A phenylalanine on one of the target's helices lay at the heart of this site, with aromatic binder side chains gathered around it. The target was xanthine dehydrogenase from Anaerotignum, possibly a single domain of it, and the binder was a three-helix miniprotein of 72 residues. Every structure and binding verdict here came from computation, not experiment.

Target sequence: MSSAGTEQRELLRISLCPVFGEAYGRNNTIEKREIPMREAYKQLRHYLQELDWVGSGLVYEGPLQGFQFLWQEQGVLWVPEGELETAKKMLLTIGEMKSRTTCEIGENHVFVEHFGMSPRLVILGGGHISLSLVKLGKLLGFHVTVVDDRGEFANLQRFPEADCVLCGDFGQVFEEIPDLPANYYVVVTRGHQADEQCVRQILRRKYAYVGMIGSKNKVAKTKEALYKSGFRPAEVEAIHAPIGLKIGAVTPEEIAVCIAAEIIQEKNKVPVETIEDAVLDALCEKAGTTMALIVAKSGSAPREAGARMVVKDNEILAGTIGGGAVEHAAMIYGSQMPKHHIQKDVQEFVLRKEEGAKLGMVCGGSNLVYFESD

Starting binder: SREREIIEILEKIFEVIERVRRNRDEDEEELEKLFREIFRLLVKLVAVDMEYSEVIKEFSDKYEEARRRRRR

This is the structural model for those sequences.
Amino acid sequence: MSSAGTEQRELLRISLCPVFGEAYGRNNTIEKREIPMREAYKQLRHYLQELDWVGSGLVYEGPLQGFQFLWQEQGVLWVPEGELETAKKMLLTIGEMKSRTTCEIGENHVFVEHFGMSPRLVILGGGHISLSLVKLGKLLGFHVTVVDDRGEFANLQRFPEADCVLCGDFGQVFEEIPDLPANYYVVVTRGHQADEQCVRQILRRKYAYVGMIGSKNKVAKTKEALYKSGFRPAEVEAIHAPIGLKIGAVTPEEIAVCIAAEIIQEKNKVPVETIEDAVLDALCEKAGTTMALIVAKSGSAPREAGARMVVKDNEILAGTIGGGAVEHAAMIYGSQMPKHHIQKDVQEFVLRKEEGAKLGMVCGGSNLVYFESD
Amino acid sequence: SREREIIEILEKIFEVIERVRRNRDEDEEELEKLFREIFRLLVKLVAVDMEYSEVIKEFSDKYEEARRRRRR
């Protein structure tokens, strides 16, 4: 740019050139890490297929830097070999914390996240309520599937915004629906027998929510039939029936709103963060990469915390930490870390007024970026 | 202000370079710490001015090359 800037860069290059020829001896810099970052994220990917949410505790600074374990409620799901007692002690503190917050446990600085899969809405029945519910589901960021056994109701012309429309018998169509803990099932078929059939299938699957339309009398009959089939009281009483928050809805559109509102209420009992598939896949599968993760920032907005990217060879393979100068510098640093045999580090980047605006609501703060190379 | 930040970071880098020269052949662990300090300062410099990206890449390449020569 300026002549002075060019001269400064060249002086720096010239001054750095000779430091290696005379001063640097050999030795002992590579430490073996028995539990790589990849193992932790493979375990996370596994548990996200089985559980509605997974807690993560990561020490980003302190004597245990890089220590990460997975948990739910009061139990450790996974921890590096030999470290179960360490994780149990930390869990006493972090188990009550909100996602994307930090704490200090002794000299260790711990970042807490609650992970979950992106939510999936499965609407059984293609009637009038479903027309509005598909739109609401997409607005709220759900993957939306609509199912009906009638071709005139189960098609993309009727539901152009749905991600998937399945036409099939309710007794068999569940084979085409992924069995995932992030599934929110809404049973709004045309008939009581089909509704009950769907609920019986759902109760044998993983789910985050199941709701069924019907009057109080029809709901009572359905629950009685489920008890006679041998379902446990806890399973039967978990059904939201009659479906939807009770706010006096009358029209199909208003009923769809009440259903969506009840789903929001249930979903947010444990708010979760999603991790992009591309990022998770890179962390699980790509060798010689570095993860850059925002663990904290000064100021108030937690949205930037938890942003992740995976970098290698001065390129971003997946994800983002918000763009701009900080992301560029983090990409370069993370890519070069392996050459320096630096496996883990944390760096603070000061945000300028302009960069803070690009990175969201943070004004004049800083970002702590945790780096881990495999 | 940006220029001031660059100058401040450069001054720190040159101070560490002098410490490397003074600590030549005495303490390999200390030299590793000094090289890591230079590397971290270079990334802060890139965060202020992306034109320094090539400097850090060249530094990292030379560091890696120097380590390879010592292993063999």

That phenylalanine was F20. Each mutant was built on the current lead, initially the starting binder, and compared with it.

## R67→W

In the binder's third helix, R67 had hydrogen-bonded to the target's Y24 and H341. The predicted consequence of R67→W was stronger binding, and the mutant became the current lead. Tryptophan kept a bond to H341 and reached I30, so its broad ring probably covered this loop surface better.

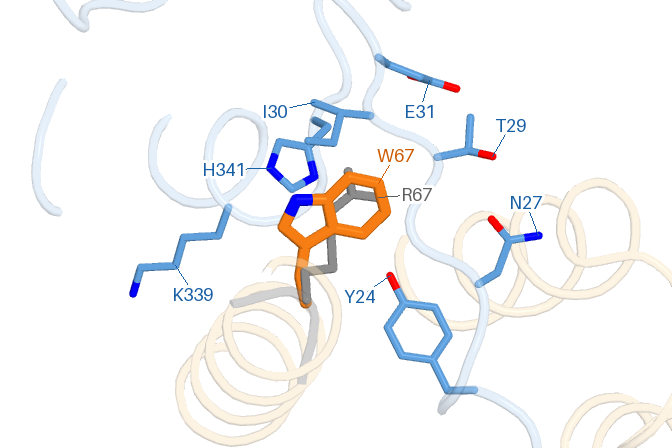
R67→W near the target's Y24, I30 and H341, with the old side chain gray, the new one orange and target residues blue. Throughout, dashed lines are the polar contacts of just the one model drawn; the discussion ignores those that don't recur across predictions.

## S53→H

The binder's S53, also in helix three, had hydrogen-bonded to the target's H328. Following S53→H, predicted binding was far weaker. Histidine rested against I332 instead, apparently a poor trade for that bond.

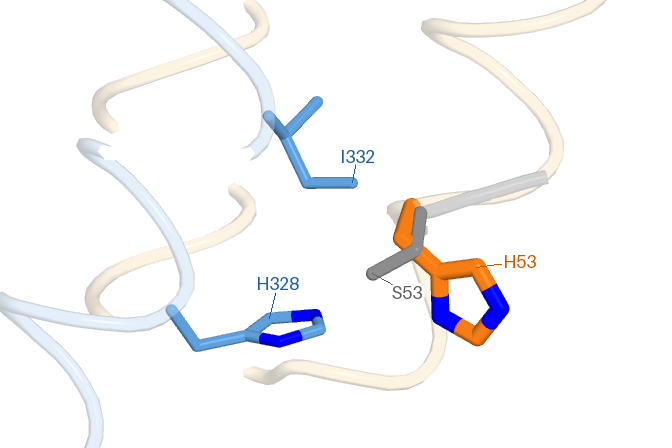
S53→H beside the target's H328 and I332.

## S53→Q

Could glutamine take over the same serine's bond to H328? Put simply, S53→Q made the modelled binder stick much less tightly. No reliable pose emerged; perhaps the longer side chain could not bond at such close quarters.

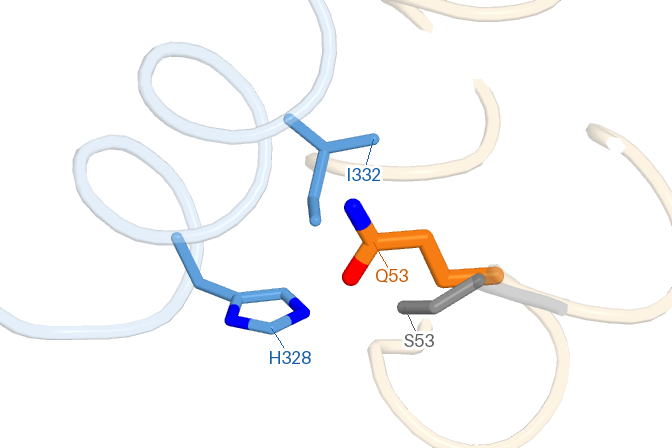
S53→Q laid onto the earlier pose, near the target's H328 and I332.

## F59→Y

Farther along that helix, F59 had nestled against the target's L16, F20 and H340. Between the current lead and the F59→Y mutant, the better predicted binder was the lead, by far. The mutant could not be placed with confidence, possibly because this largely greasy spot did not tolerate a hydroxyl.

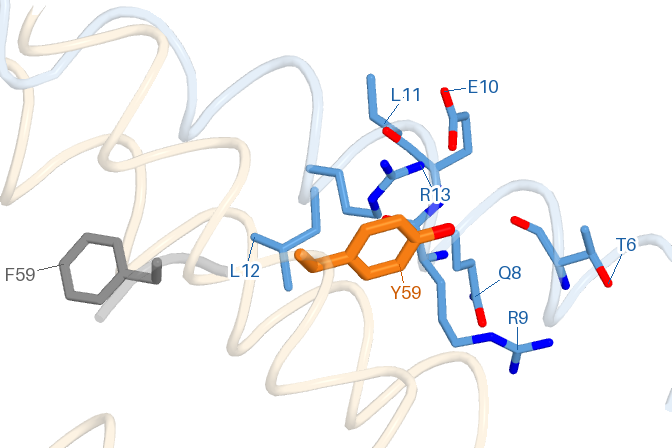
F59→Y laid onto the earlier pose, with target residues including R9, L12 and R13.

## K44→L

In the binder's second helix, K44 had only grazed the target's Q347 and E348. The computed consequence of K44→L was greatly weakened binding, with no dependable pose. Such light contacts did not explain so large a loss, though lysine's charge may have suited the acidic E348.

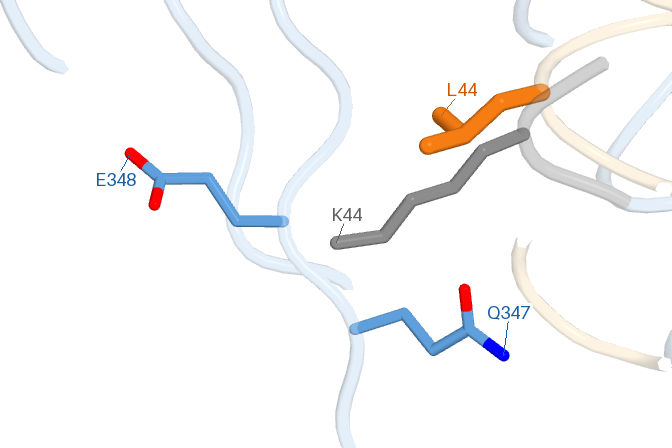
K44→L beside the target's Q347 and E348.

## S53→A

This change removed the hydroxyl with which the binder's S53 had bonded to H328. Following S53→A, the binder was predicted to hold much more weakly. Alanine hardly reached H328. With larger and smaller replacements both faring badly, the position seemed to need a short hydrogen-bonding side chain.

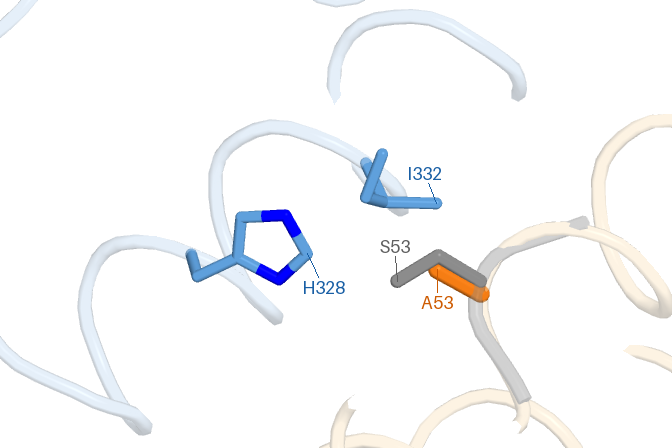
S53→A near the target's H328 and I332.

## V20→I, M50→K, K57→E and W67→R

The binder's V20 had touched the target's V19, M50 had touched H328, K57 had touched N314, and W67 had covered I30 and H341. Put simply, these changes together left the modelled binder sticking about as before, and the current lead stayed. I20 and K50 kept the same partners, E57 hydrogen-bonded to N314, and R67 regained its original bonds. The other changes may have offset losing tryptophan, but none was tested alone.

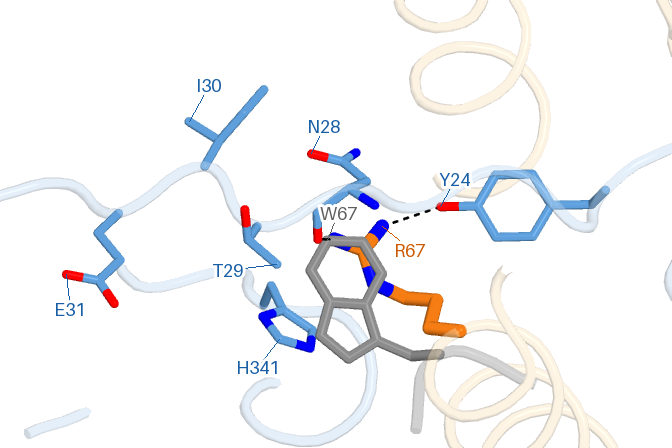
W67→R near the target's Y24, I30 and H341.

## E5→L

In the binder's first helix, E5 had formed a salt bridge with the target's R352. Of the current lead and the E5→L mutant, the lead was predicted to bind far better. The mutant found no convincing pose, suggesting that an acid facing this arginine helped seat the binder.

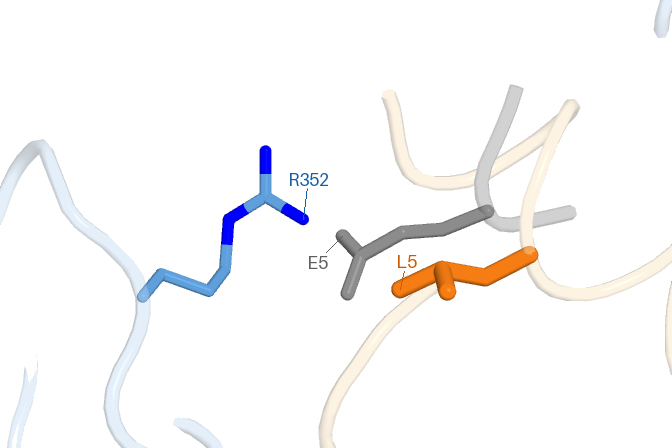
E5→L laid onto the earlier pose, beside the target's R352.

## R36→H

In helix two, R36 had leaned on the target's I342. The predicted consequence of R36→H was strengthened binding, and this mutant became the current lead. Histidine kept I342 and added a hydrogen bond to the backbone of H340, while the binder's K44 gained one to the backbone of E348. A compact polar ring plausibly fitted this loop better.

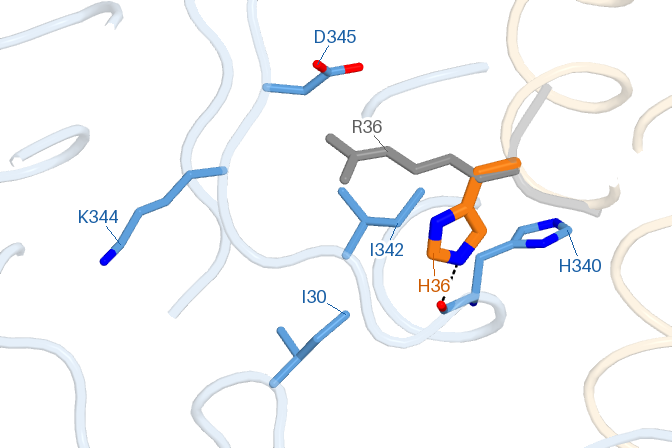
R36→H near the target's H340, I342 and D345.

## E58→R

In helix three, E58 had made a salt bridge with the target's R13. Following E58→R, computed binding was weaker. The arginine found no stable partner, the pose shifted, and helix one lost contacts with Q8, L11 and L12. Repulsion between the two arginines was a likely cause.

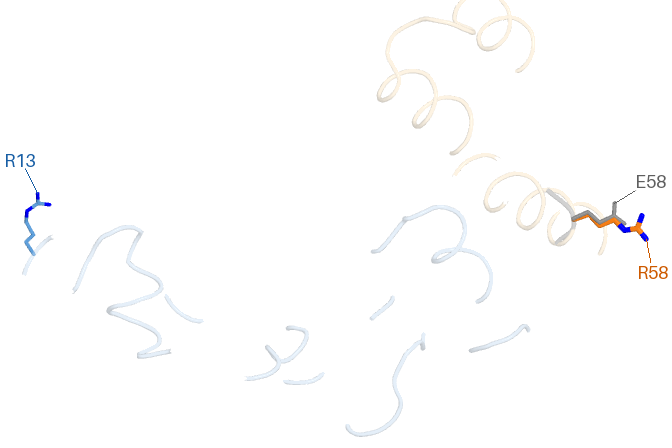
E58→R opposite the target's R13.

## R21→E, H36→Q, V48→A and E51→K

The binder's R21 had brushed the target's S15 and P18, and V48 had brushed R352. H36 had engaged H340 and I342, while E51 had lain against M1 and R9. Put simply, this combination made the modelled binder stick less tightly. The pose shifted, and E21 paired with R13. Q36 and A48 kept their predecessors' contacts, but K51 lost its partners. Placing lysine near R9 may have hurt, although no single change could be blamed.

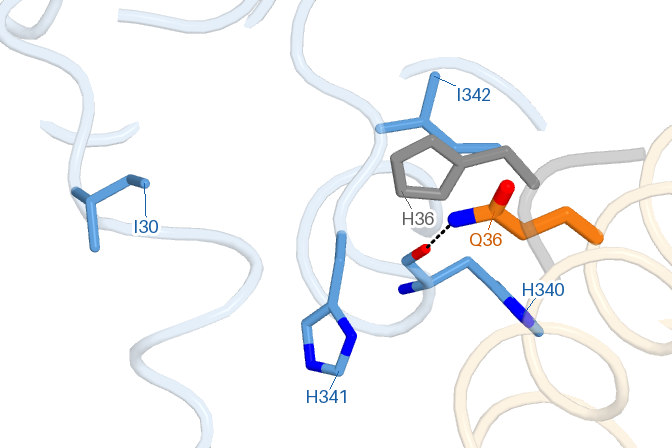
H36→Q near the target's H340 and I342.

## Y52→V

Early in helix three, Y52 had rested on the target's R9 and L12. Set against the Y52→V mutant, the current lead was much the better predicted binder. No trustworthy pose appeared. Valine was probably too short to cover what the ring had covered, and it suits helices less well.

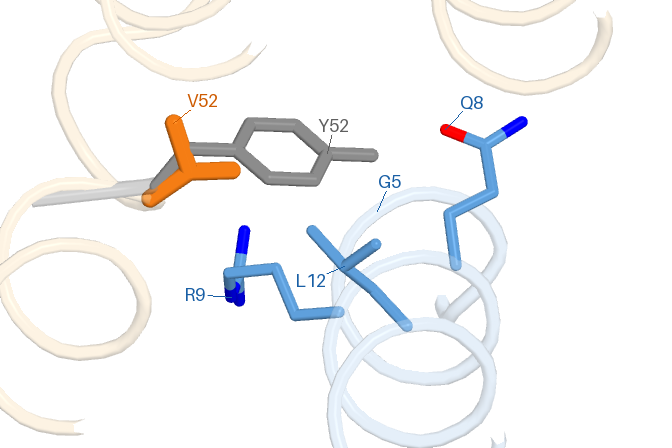
Y52→V near the target's Q8, R9 and L12.

## V55→I

A turn later, the binder's V55 had touched the target's L12 and R13. The computed consequence of V55→I was essentially preserved binding, so the current lead stayed. Isoleucine also reached R9, while small contacts vanished elsewhere. There seemed to be room for the extra carbon but little reward.

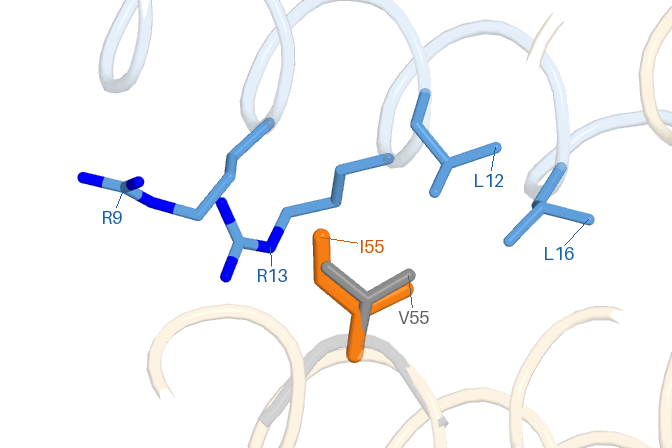
V55→I among the target's R9, L12, R13 and L16.

## L31→Q

Early in helix two, L31 had lain against the target's Y24. Following L31→Q, predicted binding was about as strong as before, and the change was not kept. Glutamine made no lasting contact, implying that leucine had contributed little.

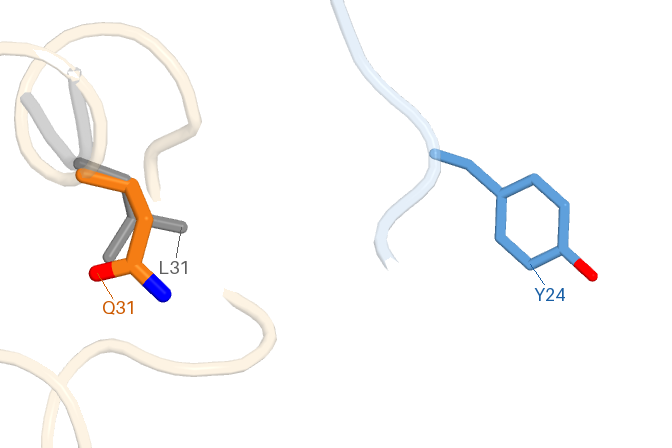
L31→Q beside the target's Y24.

## F14→Y, V43→A, A47→F and R71→N

In helix one, F14 had touched the target's L11, L12 and S15. In helix two, V43 had met A329, Y333 and F349, and A47 only F349. Near the binder's end, R71 had lacked a regular partner. Put simply, these changes made the modelled binder stick more tightly, and all were carried forward.

F47 spread across the target's A325, V326, F349, V350 and L351, while A43 retained only Y333. Y14 hydrogen-bonded to the backbone of L12, N71 touched T29, and H36 switched its bonding to Y333 and D345. Shrinking position 43 may have made room for a ring to fill the hydrophobic patch, but no change could be credited alone.

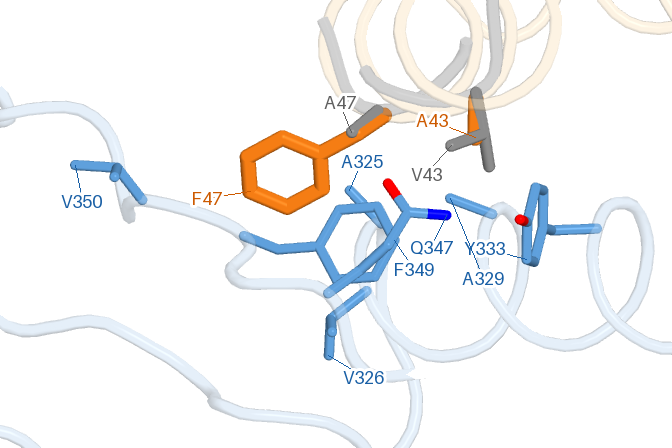
A47→F and V43→A near the target's V326, A329, Y333 and F349.

## What the target wanted

That mutant was the best overall, predicted to bind far better than the start through a confidently modelled interface. It carried F14→Y, R36→H, V43→A, A47→F, R67→W and R71→N.

Final binder: SREREIIEILEKIYEVIERVRRNRDEDEEELEKLFHEIFRLLAKLVFVDMEYSEVIKEFSDKYEEAWRRRNR

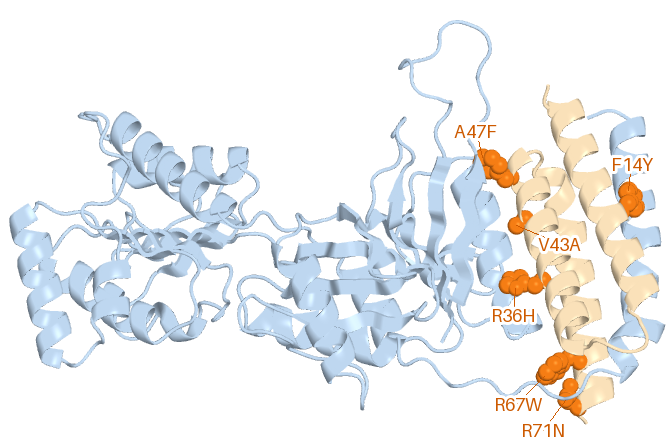
The final complex, with the target pale blue, the binder pale orange and changed side chains as orange spheres.

The predictions favored aromatic binder residues over the target's nonpolar surfaces: Y52 on L12, F59 on L16 and F20, and W67 by H341. The binder's F35, F39 and Y63 also sat in this core, though they went untested. F47 with A43 looked promising, but only as part of a combination.

Among polar binder positions, the predictions favored serine at 53 facing H328, histidine at 36 beside I342, lysine at 44 near E348, and acids at 5 and 58 near R352 and R13. Positions 31 and 55 tolerated the substitutions tried. The changes to avoid were replacing S53, adding a hydroxyl at 59, shrinking 52, putting leucine at 5 or 44, and setting a positive charge against the target's R13.